The starting design was a 92-residue helical minibinder directed against a DUF86 domain-containing protein from Pseudomonadota. All structures and effects described here were predicted by computer, and binding was never measured.

Target: MKAETRDAAHLWDMREFARQSHRLVRRIAFARLQKDAVRRLALERALELLGEAARRVSSAFQVAHPEIDWRAIVGQRNVIAHAYGEISHRRLYDAARDRVPGLVASLDRLLGKD

Starting design: SENEEVAEEIESFTENAESSEEIRRFLRKNARKIRRFLRSREFRRAMRRLGVDYDDFEEEEDDEEEENESKLTYLYNVLAALLQLYQQAKRQ

Backbone model:
């Protein structure tokens, strides 16, 4: 991980945007997200920025760290960009609530944050 | 107006920013004017017209307050959403 300054910056961005996405949903049920336009729009943007940052991490780094599901994170951006309505919101909620905490833990280890 | 200028500045930034460092720098530089805008009568009236409740995003304060910048970056995506809704309300 050291000496790859460009990858480190993108990993840091991933961590920040992932954390923001989790904070938006960690205390609410999906039904509340559907009724909260501000939170829903904010979640969409946080996850889009996460996917953008992941897409910018080098292929070499991604291959070296398969514990991160790079395809899922980057593909999530494509779902947001195409807007699939209620099903799309469920996927974003589930990712932010259930999958992001594990991602943040992995990123903390890779960035040397204990 | 001052509120309109602030809204346009935030909107332009949110459409172009890609890194967390840019976001933190923008929020740090503009924190006071952003707070003033969000507390203004014009903004609050617009949110009431849309039935939007946004106060709970600023409520959580742990006893640890070491990261004012972390709170600002957390609210960035909320800010972008609020601006989108504000412009929608003004068209009505």
């Amino acid at each position: 991980m050291k000496a790859e300054t460009r990858d480190a910056a993108h990993l840091w961005d991933m961590r920040e945007f992932a954390r923001q996405s989790h904070r938006l949903v960690r205390r609410i049920a999906f039904a509340r997200l559907q009724k909260d336009a501000v939170r829903r729009l904010a979640l969409e943007r946080a996850l889009e920025l996460l996917g953008e940052a992941a897409r910018r991490v080098s292929s070499a780094f991604q291959v070296a760290h398969p514990e991160i599901d790079w395809r899922a994170i980057v593909g999530q951006r494509n779902v947001i960009a195409h807007a699939y309505g209620e099903i799309s919101h469920r996927r974003l909620y589930d990712a932010a609530r259930d999958r992001v905490p594990g991602l943040v833990a992995s990123l903390d280890r890779l960035l040397g944050k204990d | 107006s001052e509120n309109e200028e602030v809204a346009e500045e935030i909107e332009s930034f949110t459409e172009n920013a890609e890194s967390s460092e840019e976001i933190r720098r923008f929020l740090r530089k503009n924190a006071r004017k952003i707070r003033r805008f969000l507390r203004s009568r014009e903004f609050r009236r617009a949110m009431r017209r849309l039935g939007v409740d946004y106060d709970d995003f600023e409520e959580e304060e742990d006893d640890e307050e070491e990261e004012n910048e972390s709170k600002l970056t957390y609210l960035y995506n909320v800010l972008a959403a609020l601006l989108q809704l504000y412009q929608q309300a003004k068209r009505q």

The binder's fifth helix lay across a helical face of the target. Its N77, A81, L82, Q84 and L85 covered a nonpolar patch formed by target V38, L41, A42 and A46, and F57 reached in from helix 4. Around this patch, binder T14 and Y76 hydrogen-bonded to target R45, while binder E18, D56 and E60 formed salt bridges with target R56, R39 and R27, respectively. Each trial was compared with the reference, the best design up to that point.

## Trial 1: R24Y

R24Y left predicted binding essentially unchanged. In helix 2, the arginine had only grazed target W12, whereas the tyrosine hydrogen-bonded to target E16. The new bond brought no evident advantage, and the starting design remained the reference.

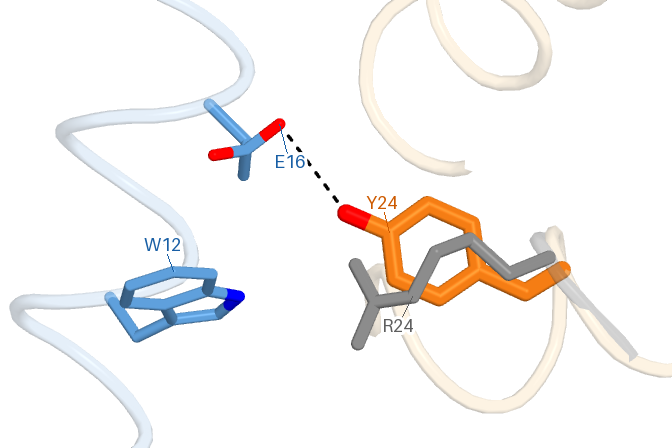
R24Y beside target W12 and E16, with the old side chain gray, the new one orange and target residues blue. In every panel, a dashed line is a polar contact in that particular model; the description keeps to bonds found in a majority of the models.

## Trial 2: Y76K/L85M

With Y76K/L85M, computed binding went down sharply, and no reliable complex emerged. Y76 had hydrogen-bonded to target R45, and L85 had rested against target V38 and L41. Lysine might be repelled by the arginine, and flexible methionine might fit less snugly, but their effects could not be separated.

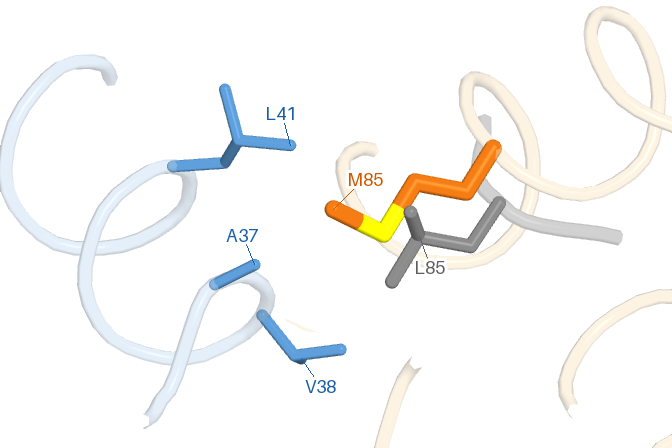
L85M with target A37, V38 and L41.

## Trial 3: E67R

E67R scored level with the reference and was not kept. The glutamate in helix 5 had brushed target R19, and the arginine found no lasting partner. Reversing the charge at so marginal a contact apparently cost little.

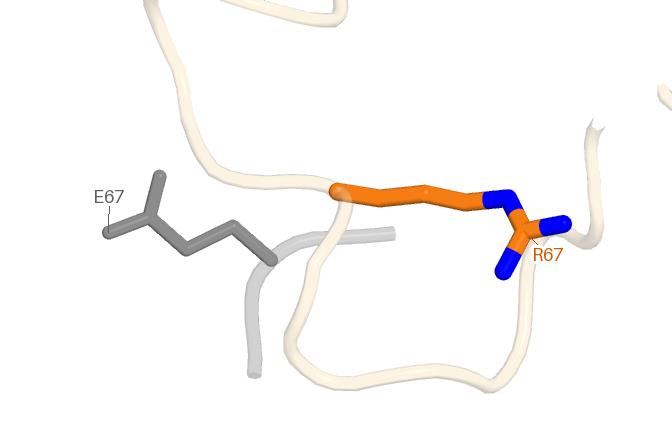
E67R, with the old binder overlaid on the new pose and no target residue near enough to draw.

## Trial 4: L82D

L82D was predicted to destabilize the complex severely. The leucine had lain against target V38, and with aspartate the binder could not be placed with confidence. A carboxylate beside a valine would probably give up water without gaining a polar partner.

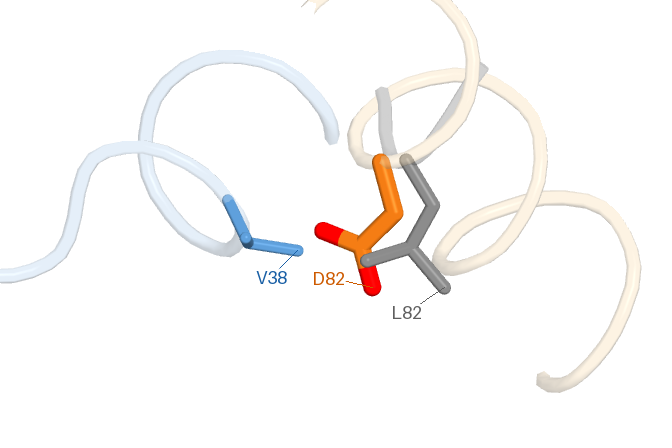
L82D overlaid on the earlier design's pose, beside target V38.

## Trial 5: E60D

Predicted binding was about the same after E60D. The shorter side chain in this loop lost both its packing and its salt bridge with target R27, suggesting that the pairing contributed little. The reference stood.

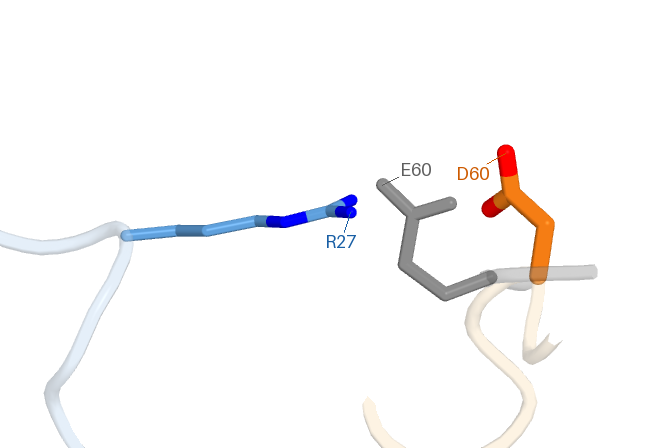
E60D and target R27.

## Trial 6: T14K/Y76Q

T14K/Y76Q scored far below the reference. Both original residues had hydrogen-bonded to target R45, T14 through a backbone interaction, and the variant had no dependable pose. Either an added positive charge near R45 or the loss of the tyrosine could have been responsible.

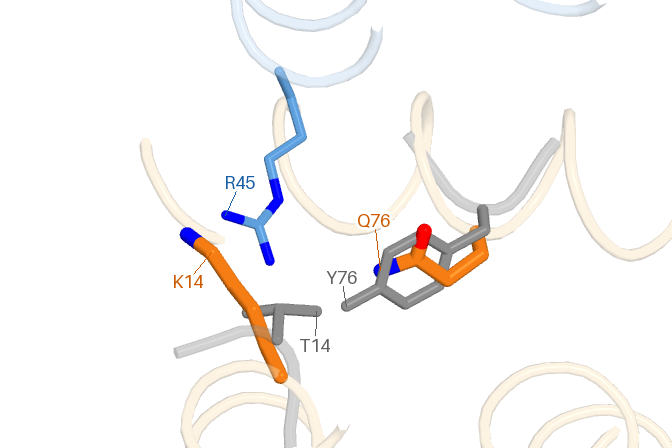
Y76Q and T14K with target R45.

## Trial 7: D56I/L82Q

D56I/L82Q was predicted to weaken binding. Isoleucine removed a negative charge close to target D36 but gave up the salt bridge to target R39, which it only skimmed. Q82 still met target V38, though with a more polar side chain, and binder N77 lost contact with target A42. Either change may have contributed.

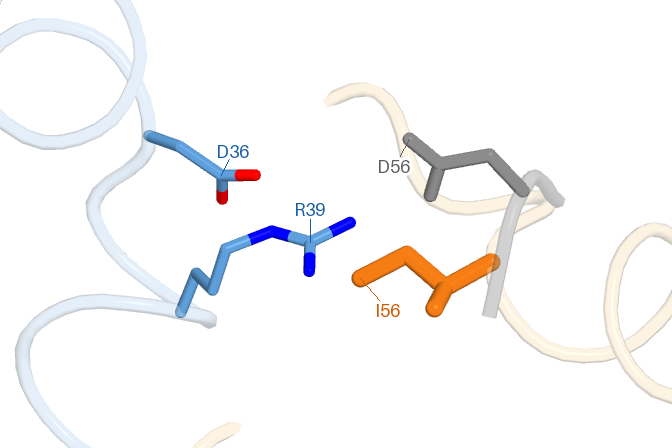
D56I with target D36 and R39.

## Trial 8: L82H

Computed binding went down steeply with L82H. Leucine's contact with target V38 gave way to an uncertain pose, as it had with aspartate. Histidine is mostly uncharged, so charge alone was unlikely to explain both results; the site seemed to prefer an aliphatic side chain.

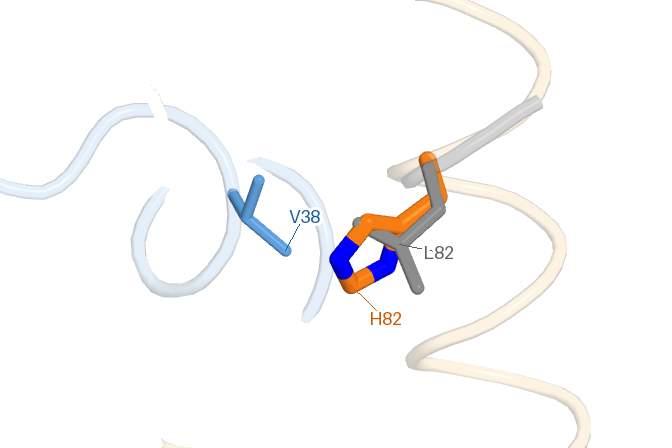
L82H beside target V38.

## Trial 9: Y76I

Y76I was predicted to weaken binding greatly, leaving no credible pose. Isoleucine cannot reproduce the tyrosine's hydrogen bond to target R45. This single change showed that replacing Y76 could suffice to disrupt the modelled complex. Together with the lysine and glutamine variants, it suggested a need for the ring, its hydroxyl or both.

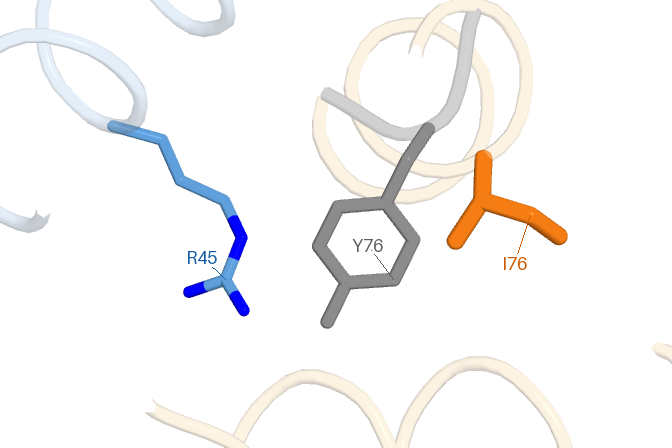
Y76I and target R45.

## Trial 10: A80S

Predicted binding was improved by A80S, which became the reference. Alanine and serine in this helix 5 position both made only glancing contact with target R45, while binder R24 settled against target W12. A small polar group may suit the arginine's surroundings, but the contacts offered no clear explanation.

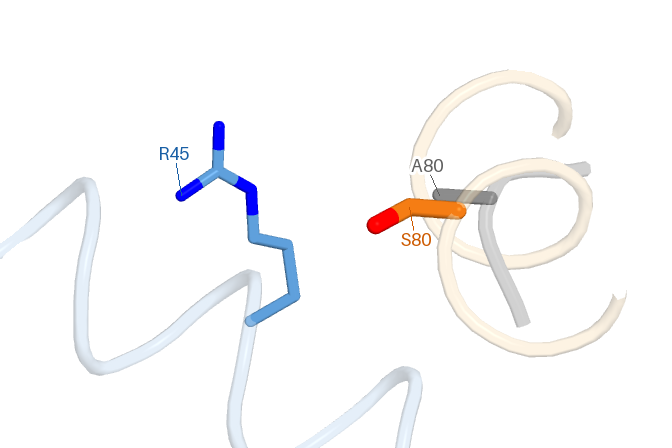
A80S and target R45.

## Trial 11: A81L

A81L scored far below the new reference. The alanine had nestled among target V38, L41 and A42, and with leucine no convincing arrangement was found. Although the site is nonpolar, the larger side chain probably held the helices apart.

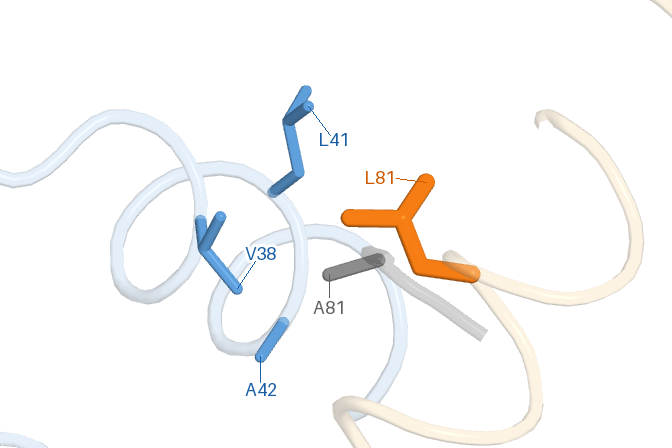
A81L with target V38, L41 and A42.

## Trial 12: R25E

R25E made no appreciable difference to computed binding and was set aside. Neither side chain at this helix 2 position engaged the target consistently, which probably explained the tolerance of a charge reversal.

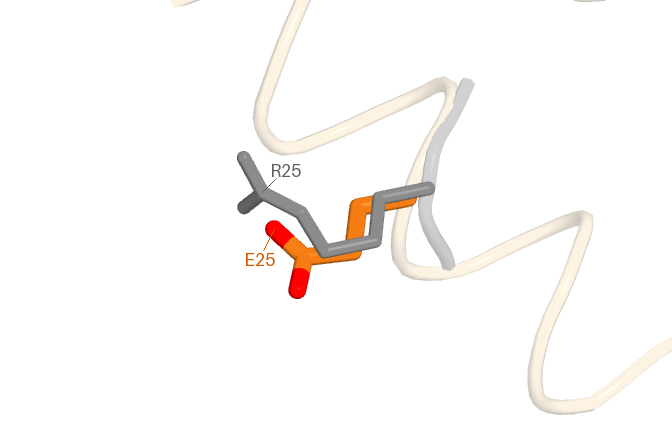
R25E, with no target residue close enough to show.

## Trial 13: D55E/N77L

D55E/N77L was predicted to strengthen binding greatly and became the reference, with A80S retained. Position 55 had no persistent target contact before or after. L77 kept the asparagine's contacts with target A42 and A46 and also reached target Q20 and R45. Binder A17 gained a backbone hydrogen bond to R45 and binder S70 a hydrogen bond to target R19, while binder R24 left target W12.

Leucine plausibly suits a surface of alanine methyl groups and the hydrocarbon stems of longer side chains better than an amide does. Neither change was tested alone, however, so the gain belonged to the pair.

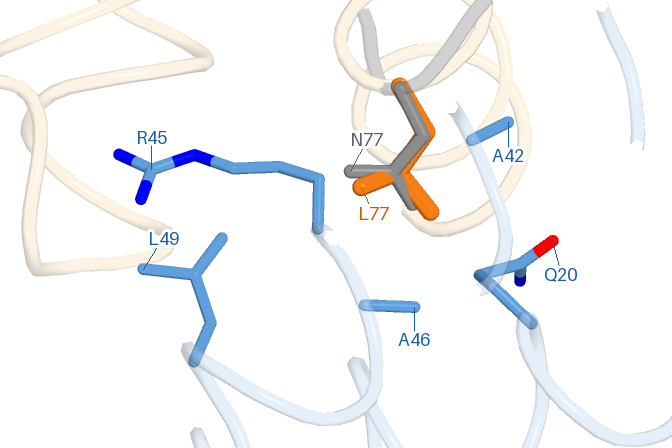
N77L among target Q20, A42, R45, A46 and L49.

## Trial 14: D56N

D56N left predicted binding unchanged and was not adopted. In this reference, binder D56 paired with target R32 while lying near the similarly charged target D36. Asparagine lost both interactions, and binder E64 and E66 gained salt bridges to target R26 and R23. These losses and gains may have cancelled.

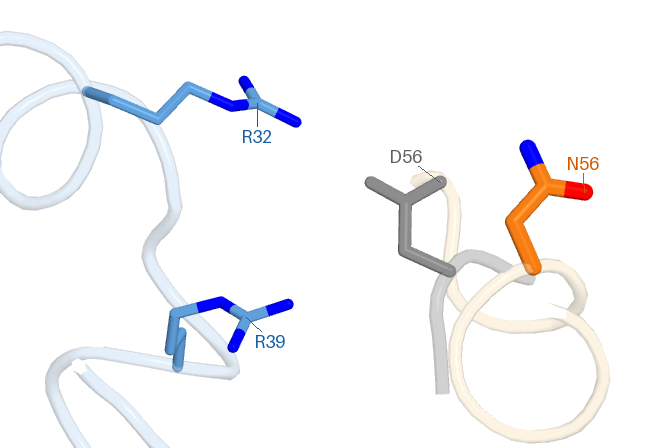
D56N with target R32 and R39.

## Trial 15: Y54L

Y54L scored about the same as the reference, which was retained. The loop tyrosine had lightly touched target V38; leucine made no regular contact, but binder V52 moved against that valine, perhaps compensating. Binder S70 and L77 also lost contacts with target Q20 and A42, respectively, without evident net cost.

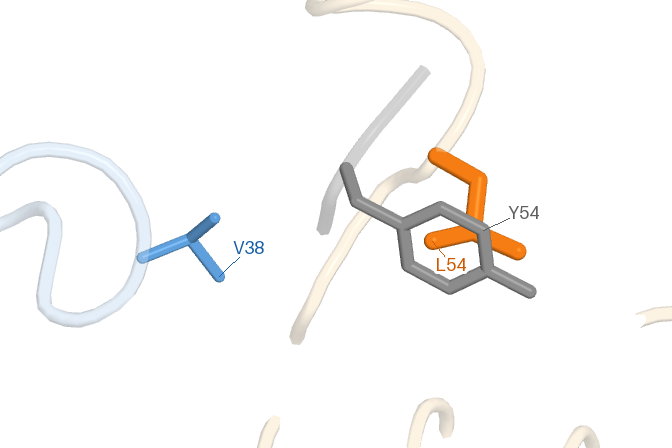
Y54L and target V38.

## Trial 16: A81S

Computed binding held steady with A81S. Alanine had fitted against target V38, L41 and A42, whereas serine stayed against V38 and hydrogen-bonded to the backbone of V38 and A42. In contrast to leucine, it was probably small enough to fit, with its hydroxyl satisfied. The reference kept alanine.

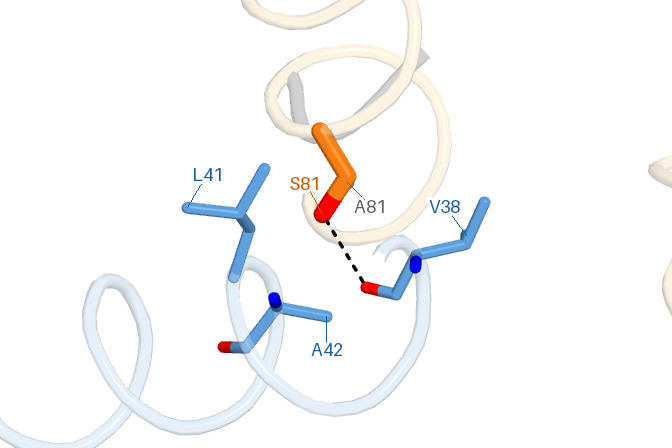
A81S with target V38, L41 and A42.

## Trial 17: L77Y/S80R

L77Y/S80R was predicted to destabilize the complex markedly. Tyrosine touched the same target residues as leucine, but R80 pressed against target R45, bringing like charges together where serine had scarcely reached. Binder A17 lost its bond to R45, and binder E66 and S70 lost polar contacts with target R19 and E16. Repulsion, extra bulk or both may have shifted the helix.

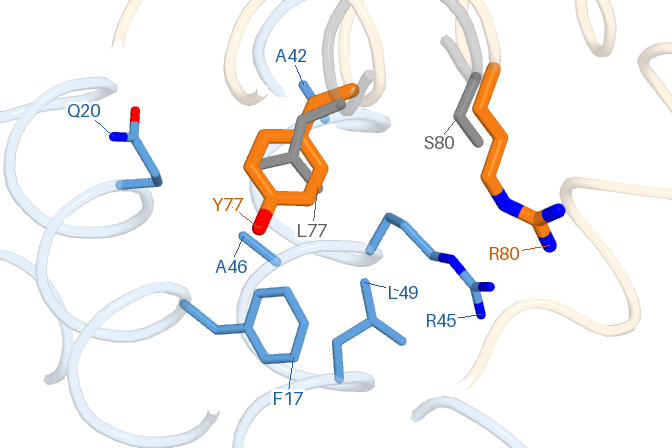
L77Y and S80R with target F17, Q20, A42, R45, A46 and L49.

## Trial 18: I23P/A81D

Predicted binding was much reduced by I23P/A81D, and the pose became unreliable. Binder I23 had leaned against target F17, and proline could both remove that contact and distort helix 2. Aspartate would put a charge into the tight nonpolar site of A81. Either could account for the result.

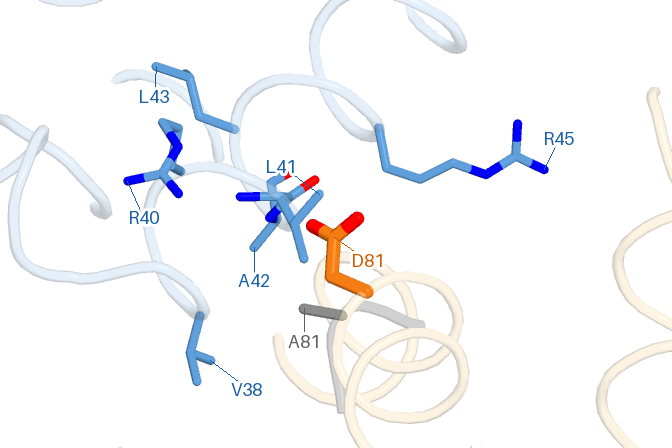
A81D overlaid on the earlier design's pose, near target V38, L41, A42 and R45.

## The final design

The best design came from trial 13 and carried D55E/N77L/A80S. It scored far above the starting design, and its interface was predicted with confidence.

Final design: SENEEVAEEIESFTENAESSEEIRRFLRKNARKIRRFLRSREFRRAMRRLGVDYEDFEEEEDDEEEENESKLTYLYLVLSALLQLYQQAKRQ

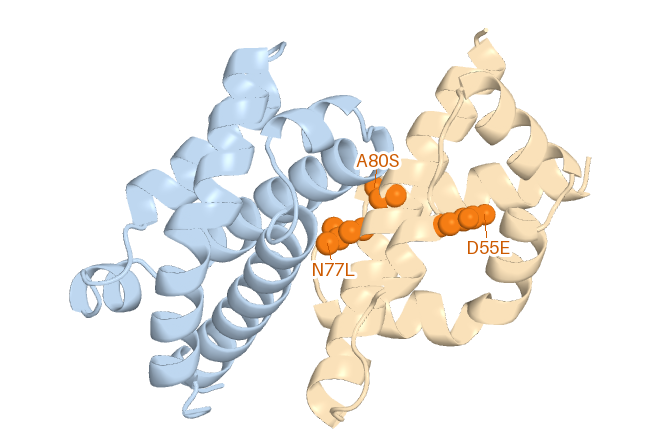
The final complex, with the target pale blue, the binder pale orange and side chains that differ from the start as orange spheres.

The predictions favored a closely fitted helix 5 over the target's nonpolar patch. Binder position 81 needed a small side chain, alanine or serine, and position 82 did best with leucine against target V38. Leucine at 77, introduced with D55E, covered target A42 and A46, while binder F57, Q84 and L85 completed the packing around target V38 and L41. Beside target R45, the predictions favored tyrosine at 76, which also met target L49, and serine at 80.

Changes at binder positions 24, 25, 54, 60 and 67 mattered little, and the salt bridges from 56 and 60 appeared dispensable. The predictions argued against bulk at 81, polar or charged replacements at 82 and loss of Y76. Less certainly, because those changes came in pairs, they also disfavored positive charge near target R45, aspartate at 81 and proline in helix 2.